Engineer: The target is hemerythrin from Thermanaerothrix. The site is a largely helical surface with many charged residues, and the binder is an antibody Fv.

Target: MFAWSPIYSIGVEQYDEQHKRLFAIAQKLYDAMSAGQGRAVLNEIFDELIEYTRTHFASEEALMVRYAYPDYEAHRLQHEDLTRQVLELRDKYHNGQIALSIPVMNFLKDWLRNHIYESDKRYGQYLNQKGVR

Starting design: VH: DVQLQESGPSLVKPSQTLSLTCSVTGDDIRYRSASWIRKFPGNRLEYMGYVRISGKGIYNPSLKSRISITRDTSKNQYYLDLNSVTTEDTATYYCANRLLEYWGQGTLVTVSA VL: DIVLTQSPATLSVTPGNSVSLSCRASQSIWSNLHWYQQKSHESPRLLIKYVAVLLSGIPSRFSGSGSGTDFTLSINSVETEDFGMYFCQQLESDIFTFGGGTKLEIK

Co-folded model of the target and the binder:
Amino acid sequence: MFAWSPIYSIGVEQYDEQHKRLFAIAQKLYDAMSAGQGRAVLNEIFDELIEYTRTHFASEEALMVRYAYPDYEAHRLQHEDLTRQVLELRDKYHNGQIALSIPVMNFLKDWLRNHIYESDKRYGQYLNQKGVR
Amino acid sequence: DVQLQESGPSLVKPSQTLSLTCSVTGDDIRYRSASWIRKFPGNRLEYMGYVRISGKGIYNPSLKSRISITRDTSKNQYYLDLNSVTTEDTATYYCANRLLEYWGQGTLVTVSA
Amino acid sequence: DIVLTQSPATLSVTPGNSVSLSCRASQSIWSNLHWYQQKSHESPRLLIKYVAVLLSGIPSRFSGSGSGTDFTLSINSVETEDFGMYFCQQLESDIFTFGGGTKLEIK
């Protein structure tokens, strides 16, 4: 479901490793759901995903400031929107409004892909032009 | 303007449980993570662990059998419990946000018979 | 376990001179490094996040550089208010670690 592929690389090793970790946590959530593990286990993995997402976004935003990335504000706003989306999903799940299901996992897959494809690839190209790999 | 303030006893006897409170003003901790850090005599800093937004504590392996980090969102407070203390647990204890961007003032806890 | 080694342990400087403080990591931490200042009887104060990003209100005489395993905090034209302890901290792993600190003192 959330297997890493070289197509997701943005050309910056640091962030490729962080993206791999995001995929691994999301895959762990999918595997636990598919194995019928209980809500306490699923809650812990989902919150791990959210916590690492915030850490990852903070790291990206700091490096954007360091290298004066021209589209920093637009990228930061995308991070805020992506964070809002996953927190709303968490609240619905915790409130019992939804269950974890294949449609929810597809949403998380698209959510991760949108982060990488919509913004991070351009950012990776900018960093490469600054000599960062 | 977010502020954190540690409170609790300044003196604890060996083998007892050290219990500290971190009170937060200027923010709602419901969607936040927070960390506990201590500074030993001699200026060594140790990251003790943090609590996730779910309320689950994640602990430094060196402390895992003795430590509990919890919260009460209705009181806007975080808590640290450290069991079975020894004189080696004498330190200044701090709470901070998850990424250690802002810290409380710290509270000195002495473990002495 | 990610070990951070700070050097020197003590650095004596005359105000007005410039200094560099070293922090070395036992493995790559990329750019996941913070720098703190701590004065006597105060809490640690975050100076620089992610190697090089100064926090609001931190004087521009402070700067950071490095990546991977080798990091430097630089203070150009040290002022008397800069004396105290300086710590580096990694945030690559879930459980953070700190360097042993560098004491910056008046010569």

Analyst: Every structure and outcome here is computed rather than measured. Numbering runs sequentially along each chain; binder residues carry VH or VL, and all others are the target's.

Engineer: The first step is VH K56P, in CDR-H2, where the lysine forms a salt bridge with target Glu44. Would you expect it to help the binder engage?

Analyst: No, it should hinder engagement severely. No reliable pose emerges. Proline cannot pair with Glu44, and its rigid ring may also distort the loop.

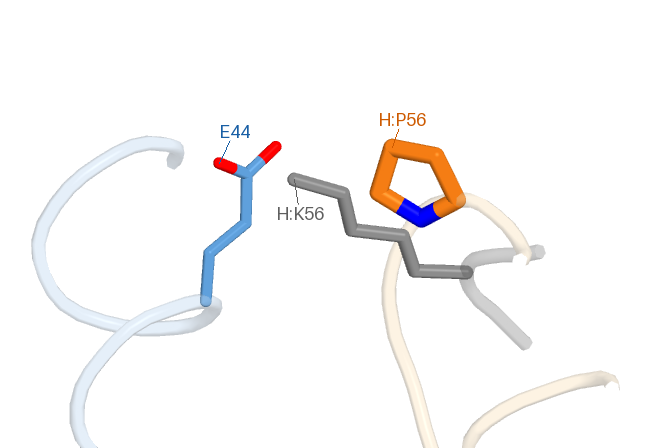
VH K56P is overlaid on the earlier pose near Glu44, with the old side chain gray, the new one orange and target residues blue. These views use one predicted model apiece and draw its polar contacts as dashes; some don't hold up in repeat predictions, and the text doesn't count them.

Engineer: VL V53S replaces a CDR-L2 valine resting against Ala62 and Val65. Is that a predicted gain or loss for binding?

Analyst: Seemingly a large loss, leaving the binder's placement uncertain. Serine is probably too small and polar to cover this nonpolar patch.

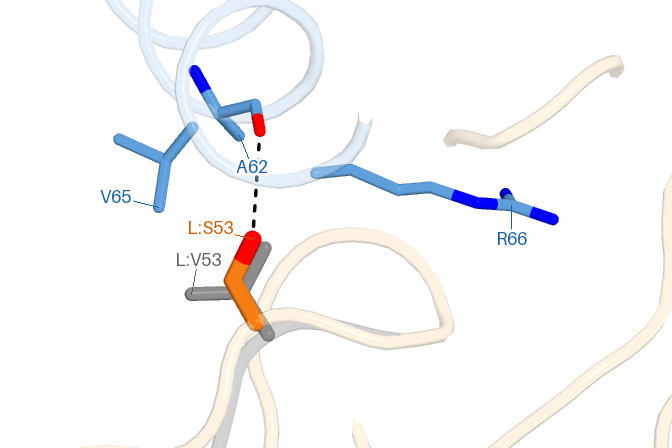
VL V53S is shown with target Ala62, Val65 and Arg66.

Engineer: VL Ser31, in CDR-L1, grazes Gln14, Leu63 and Arg66. True or false: VL S31D changes predicted binding very little.

Analyst: False; modelled binding deteriorates sharply, with no dependable pose. Despite the nearby arginine, stripping water from a carboxylate beside Leu63 may cost too much.

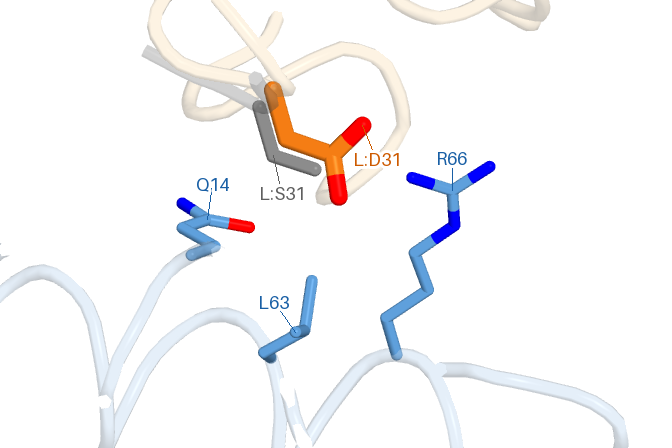
VL S31D is shown with target Gln14, Leu63 and Arg66.

Engineer: VH Arg98, in CDR-H3, has no consistent target contact. Is the target expected to be bound less tightly after VH R98M?

Analyst: Yes, far less tightly in the prediction, which settles on no clear pose. Direct contacts don't explain this; the arginine might support the loop or complement the site's acidic residues.

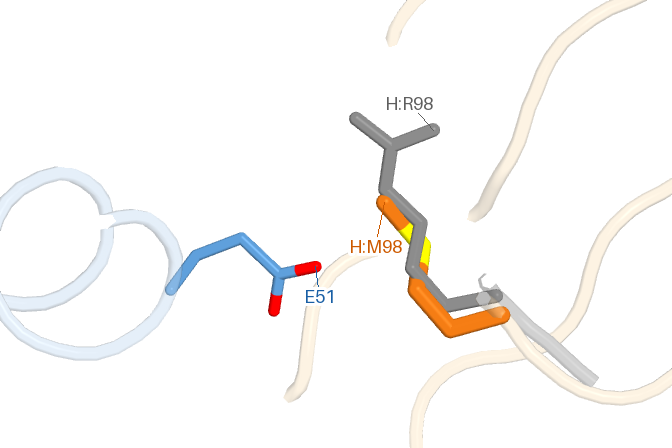
VH R98M is overlaid on the earlier pose near target Glu51.

Engineer: VL Asn32, in CDR-L1, brushes Gln14, Gln18 and Ser59. True or false: VL N32L weakens predicted binding.

Analyst: True, it is predicted to become much weaker, and the pose is unresolved. Those neighbours are all polar, so a side chain unable to hydrogen-bond probably suits them poorly.

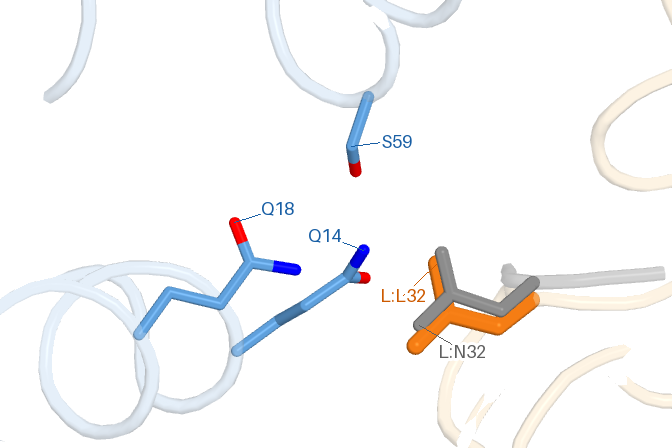
VL N32L is shown with target Gln14, Gln18 and Ser59.

Engineer: VL V53Q returns to the valine against Ala62 and Val65. Would you expect this mutation to help?

Analyst: No, it should greatly hinder engagement, and no trustworthy pose appears. Glutamine and serine differ in size but are both polar, suggesting that this patch prefers a nonpolar partner.

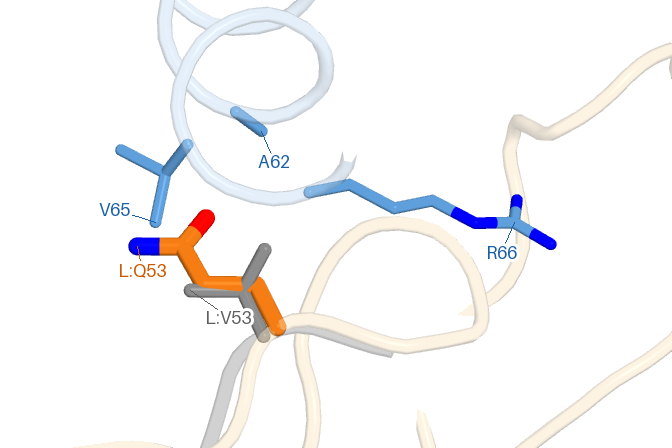
VL V53Q is overlaid on the earlier pose near target Ala62, Val65 and Arg66.

Engineer: VL Tyr50, in CDR-L2, lies across Ala58, Ser59 and Ala62. Is VL Y50M a computed gain or loss?

Analyst: Seemingly a heavy loss, without a convincing pose. Those small residues probably offer a flat stretch of helix that a ring covers better than flexible methionine.

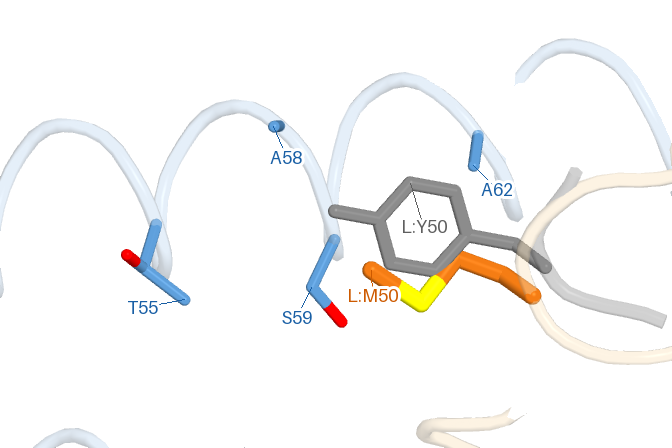
VL Y50M is shown with target Thr55, Ala58, Ser59 and Ala62.

Engineer: VL Trp30, in CDR-L1, leans on Glu13 and Gln14. True or false: VL W30Y changes predicted binding very little.

Analyst: True. Tyrosine keeps both contacts and adds a hydrogen bond to Glu13, perhaps offsetting its smaller ring. The mutation isn't kept, so the starting design remains the current lead.

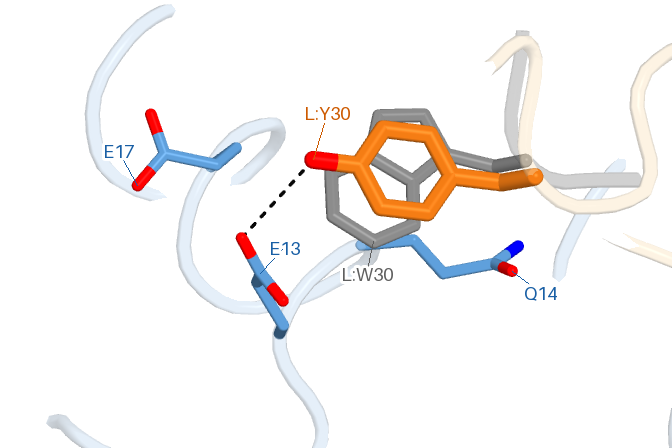
VL W30Y is shown with target Glu13, Gln14 and Glu17.

Engineer: VH Ser54, in CDR-H2, sits against Asp47. Do you expect looser binding after VH S54D?

Analyst: Yes, much looser binding is predicted, with no reliable placement. The added negative charge is probably repelled by Asp47 and nearby Glu44.

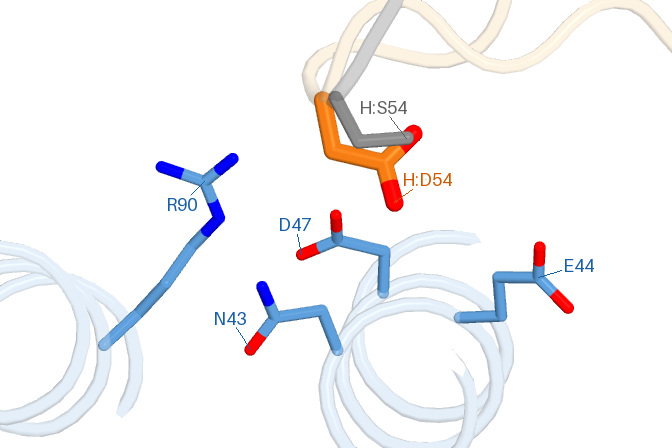
VH S54D is overlaid on the earlier pose near target Asn43, Glu44, Asp47 and Arg90.

Engineer: VL S31F revisits the serine grazing Gln14, Leu63 and Arg66. True or false: it makes a weaker predicted binder.

Analyst: False, predicted binding strengthens, and this becomes the current lead. Phenylalanine settles against Leu63 and Arg66, with a backbone hydrogen bond to Gln14. Arg66 loses its packing with VL Val51 and its backbone hydrogen bond with VL Gly66. The ring seems to repay that by covering nonpolar surface, which aspartate could not do well.

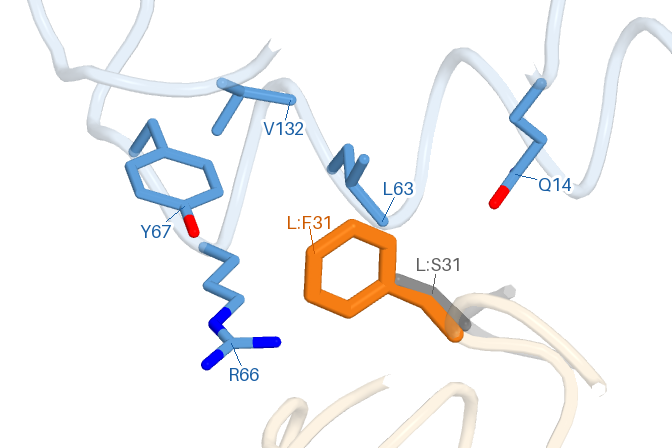
VL S31F is shown with target Gln14, Leu63, Arg66, Tyr67 and Val132.

Engineer: VH Ile53, in CDR-H2, contacts Asp47, Ile50 and Arg90. Would you expect VH I53L to help?

Analyst: Yes, it should help, and it is carried forward. Leucine rests against Asp47 and Glu51 and gains a backbone hydrogen bond to Glu51. Moving the side chain's branch outward may let the main chain approach the helix more comfortably.

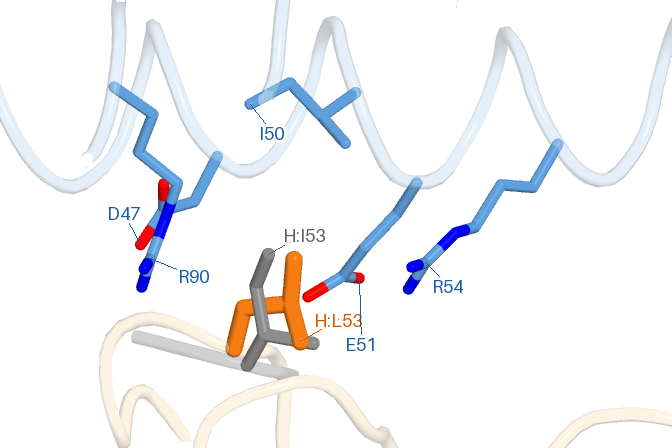
VH I53L is shown with target Asp47, Ile50, Glu51, Arg54 and Arg90.

Engineer: VH Leu99, in CDR-H3, only skims Thr55 and Ala58. Is VH L99R a predicted gain or loss?

Analyst: Seemingly a loss, so leucine stays. Arginine presses against Ala58, while elsewhere VH Arg71 comes close to target Arg90. Repulsion between that pair may outweigh the added contact.

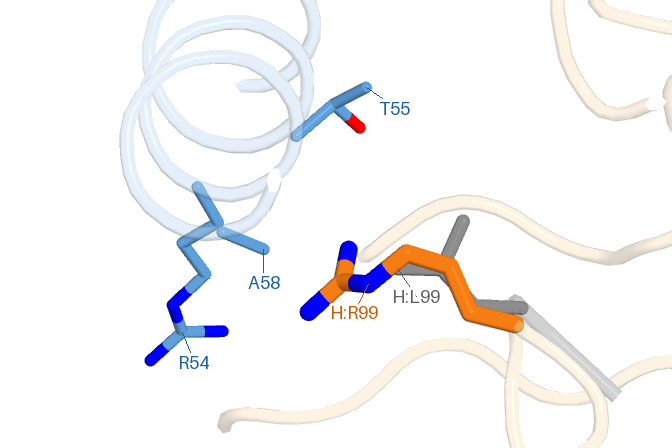
VH L99R is shown with target Arg54, Thr55 and Ala58.

Engineer: In the current lead, VL Val53 rests on Ala62 alone. True or false: VL V53L hardly changes predicted binding.

Analyst: False; computed binding deteriorates, so valine stays. Leucine reaches both Ala62 and Val65, yet extra contact need not mean a better fit. Together with serine and glutamine, it suggests this position needs something both compact and nonpolar.

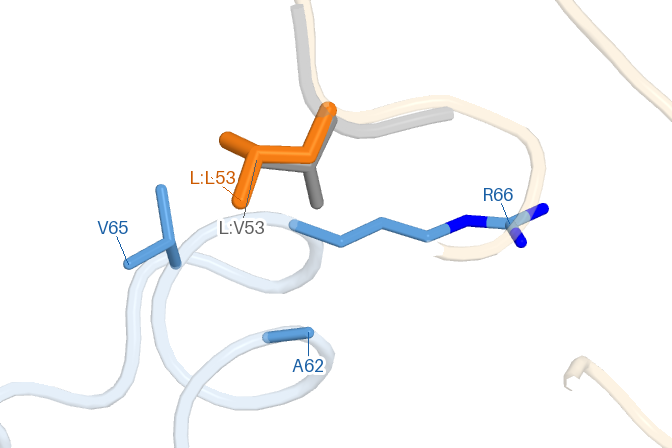
VL V53L is shown with target Ala62, Val65 and Arg66.

Engineer: VH Ser33, in CDR-H1, now has only light contact with Glu51. Is the target expected to be held less tightly after VH S33L?

Analyst: Yes, far less tightly by prediction, so it is dropped. Leucine meets Glu51, but VH Ser54 loses its packing against Asp47. The bulk may displace the neighbouring loop, and it removes a hydroxyl that hydrogen-bonds to Glu51 in the starting design.

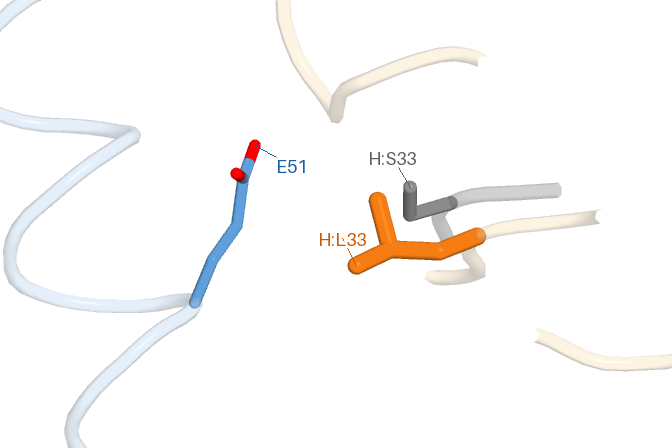
VH S33L is shown with target Glu51.

Engineer: VL Glu92, in CDR-L3, makes no lasting target contact. True or false: VL E92K weakens predicted binding.

Analyst: False, modelled binding becomes stronger, and the mutation is kept. Lysine has no consistent contact either, although VL Phe31 now reaches Val132. The cause is unclear; reversing the charge may suit the acidic site from a distance or shift neighbouring loops.

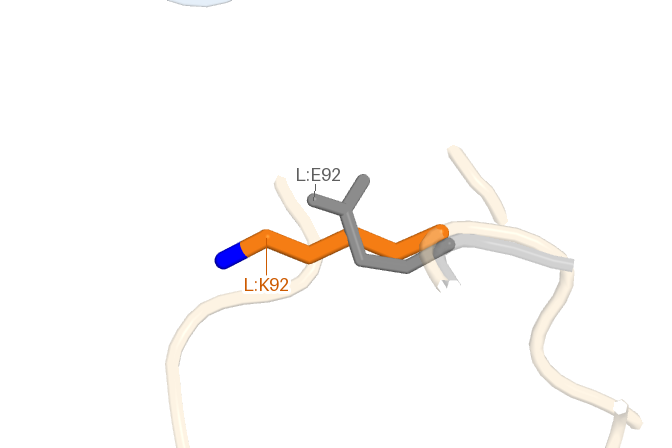
VL E92K is shown with no target residue close enough to draw.

Engineer: VH Ser54 now lies against Glu44 and Asp47, with a backbone hydrogen bond to Asp47. Would you expect VH S54G to help?

Analyst: Yes, it should help, and it joins the current lead. Glycine merely brushes Asp47 and Arg90, but VH Tyr31 regains packing and a hydrogen bond with Asp91. VH Arg52 loses salt bridges to Glu44 and Glu48 while escaping the like charge of Arg21. Glycine's flexibility may let the loops resettle, without aspartate's repulsion.

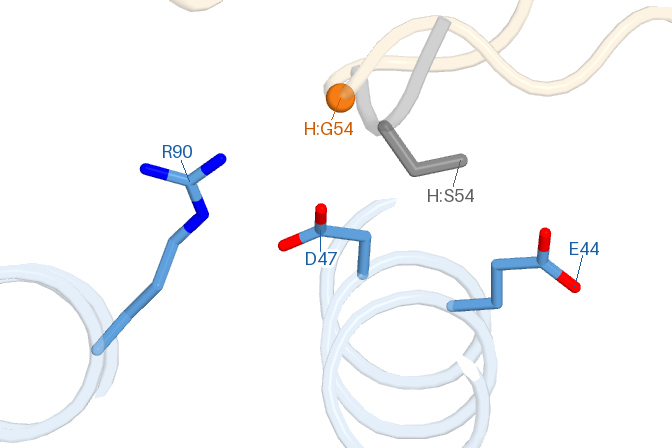
VH S54G is shown with target Glu44, Asp47 and Arg90.

Engineer: Which design comes out best overall?

Analyst: The one with VH I53L+S54G and VL S31F+E92K. It is predicted to bind far better than the start, with a confidently modelled interface.

Final design: VH: DVQLQESGPSLVKPSQTLSLTCSVTGDDIRYRSASWIRKFPGNRLEYMGYVRLGGKGIYNPSLKSRISITRDTSKNQYYLDLNSVTTEDTATYYCANRLLEYWGQGTLVTVSA VL: DIVLTQSPATLSVTPGNSVSLSCRASQSIWFNLHWYQQKSHESPRLLIKYVAVLLSGIPSRFSGSGSGTDFTLSINSVETEDFGMYFCQQLKSDIFTFGGGTKLEIK

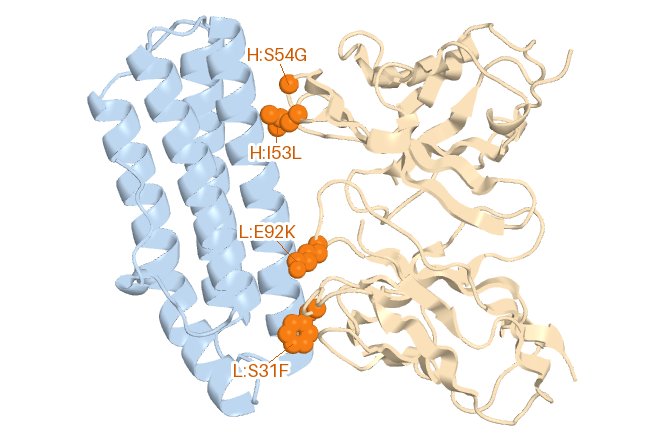
The final complex shows the target in pale blue, the binder in pale orange and the changed side chains as orange spheres.

Engineer: What does this target want from a binder?

Analyst: In VL, the predictions favor aromatic rings: tryptophan or tyrosine at VL position 30 against Glu13 and Gln14, VL Phe31 against Leu63, Arg66 and Val132, and VL Tyr50 across Ala58, Ser59 and Ala62. Compact VL Val53 suits Ala62, and VL Asp94 pairs with Arg21, though its contribution is untested.

In VH, they favor small, polar VH Ser33 bonding to Glu51, VH Leu53 against Asp47, Ile50 and Arg90 in the final pose, flexible VH Gly54 beside it, and VH Lys56 paired with Glu44. VH Tyr31, also untested, links to Arg54 and Asp91. Positive charge appears useful at VH Arg98 and VL Lys92 even without steady contact, but arginine fares worse than VH Leu99.

The predictions disfavor aspartate at VH position 54 or VL position 31, proline replacing VH Lys56, leucine replacing VH Ser33 or VL Asn32, methionine replacing VL Tyr50 or VH Arg98, and polar or longer substitutes for VL Val53.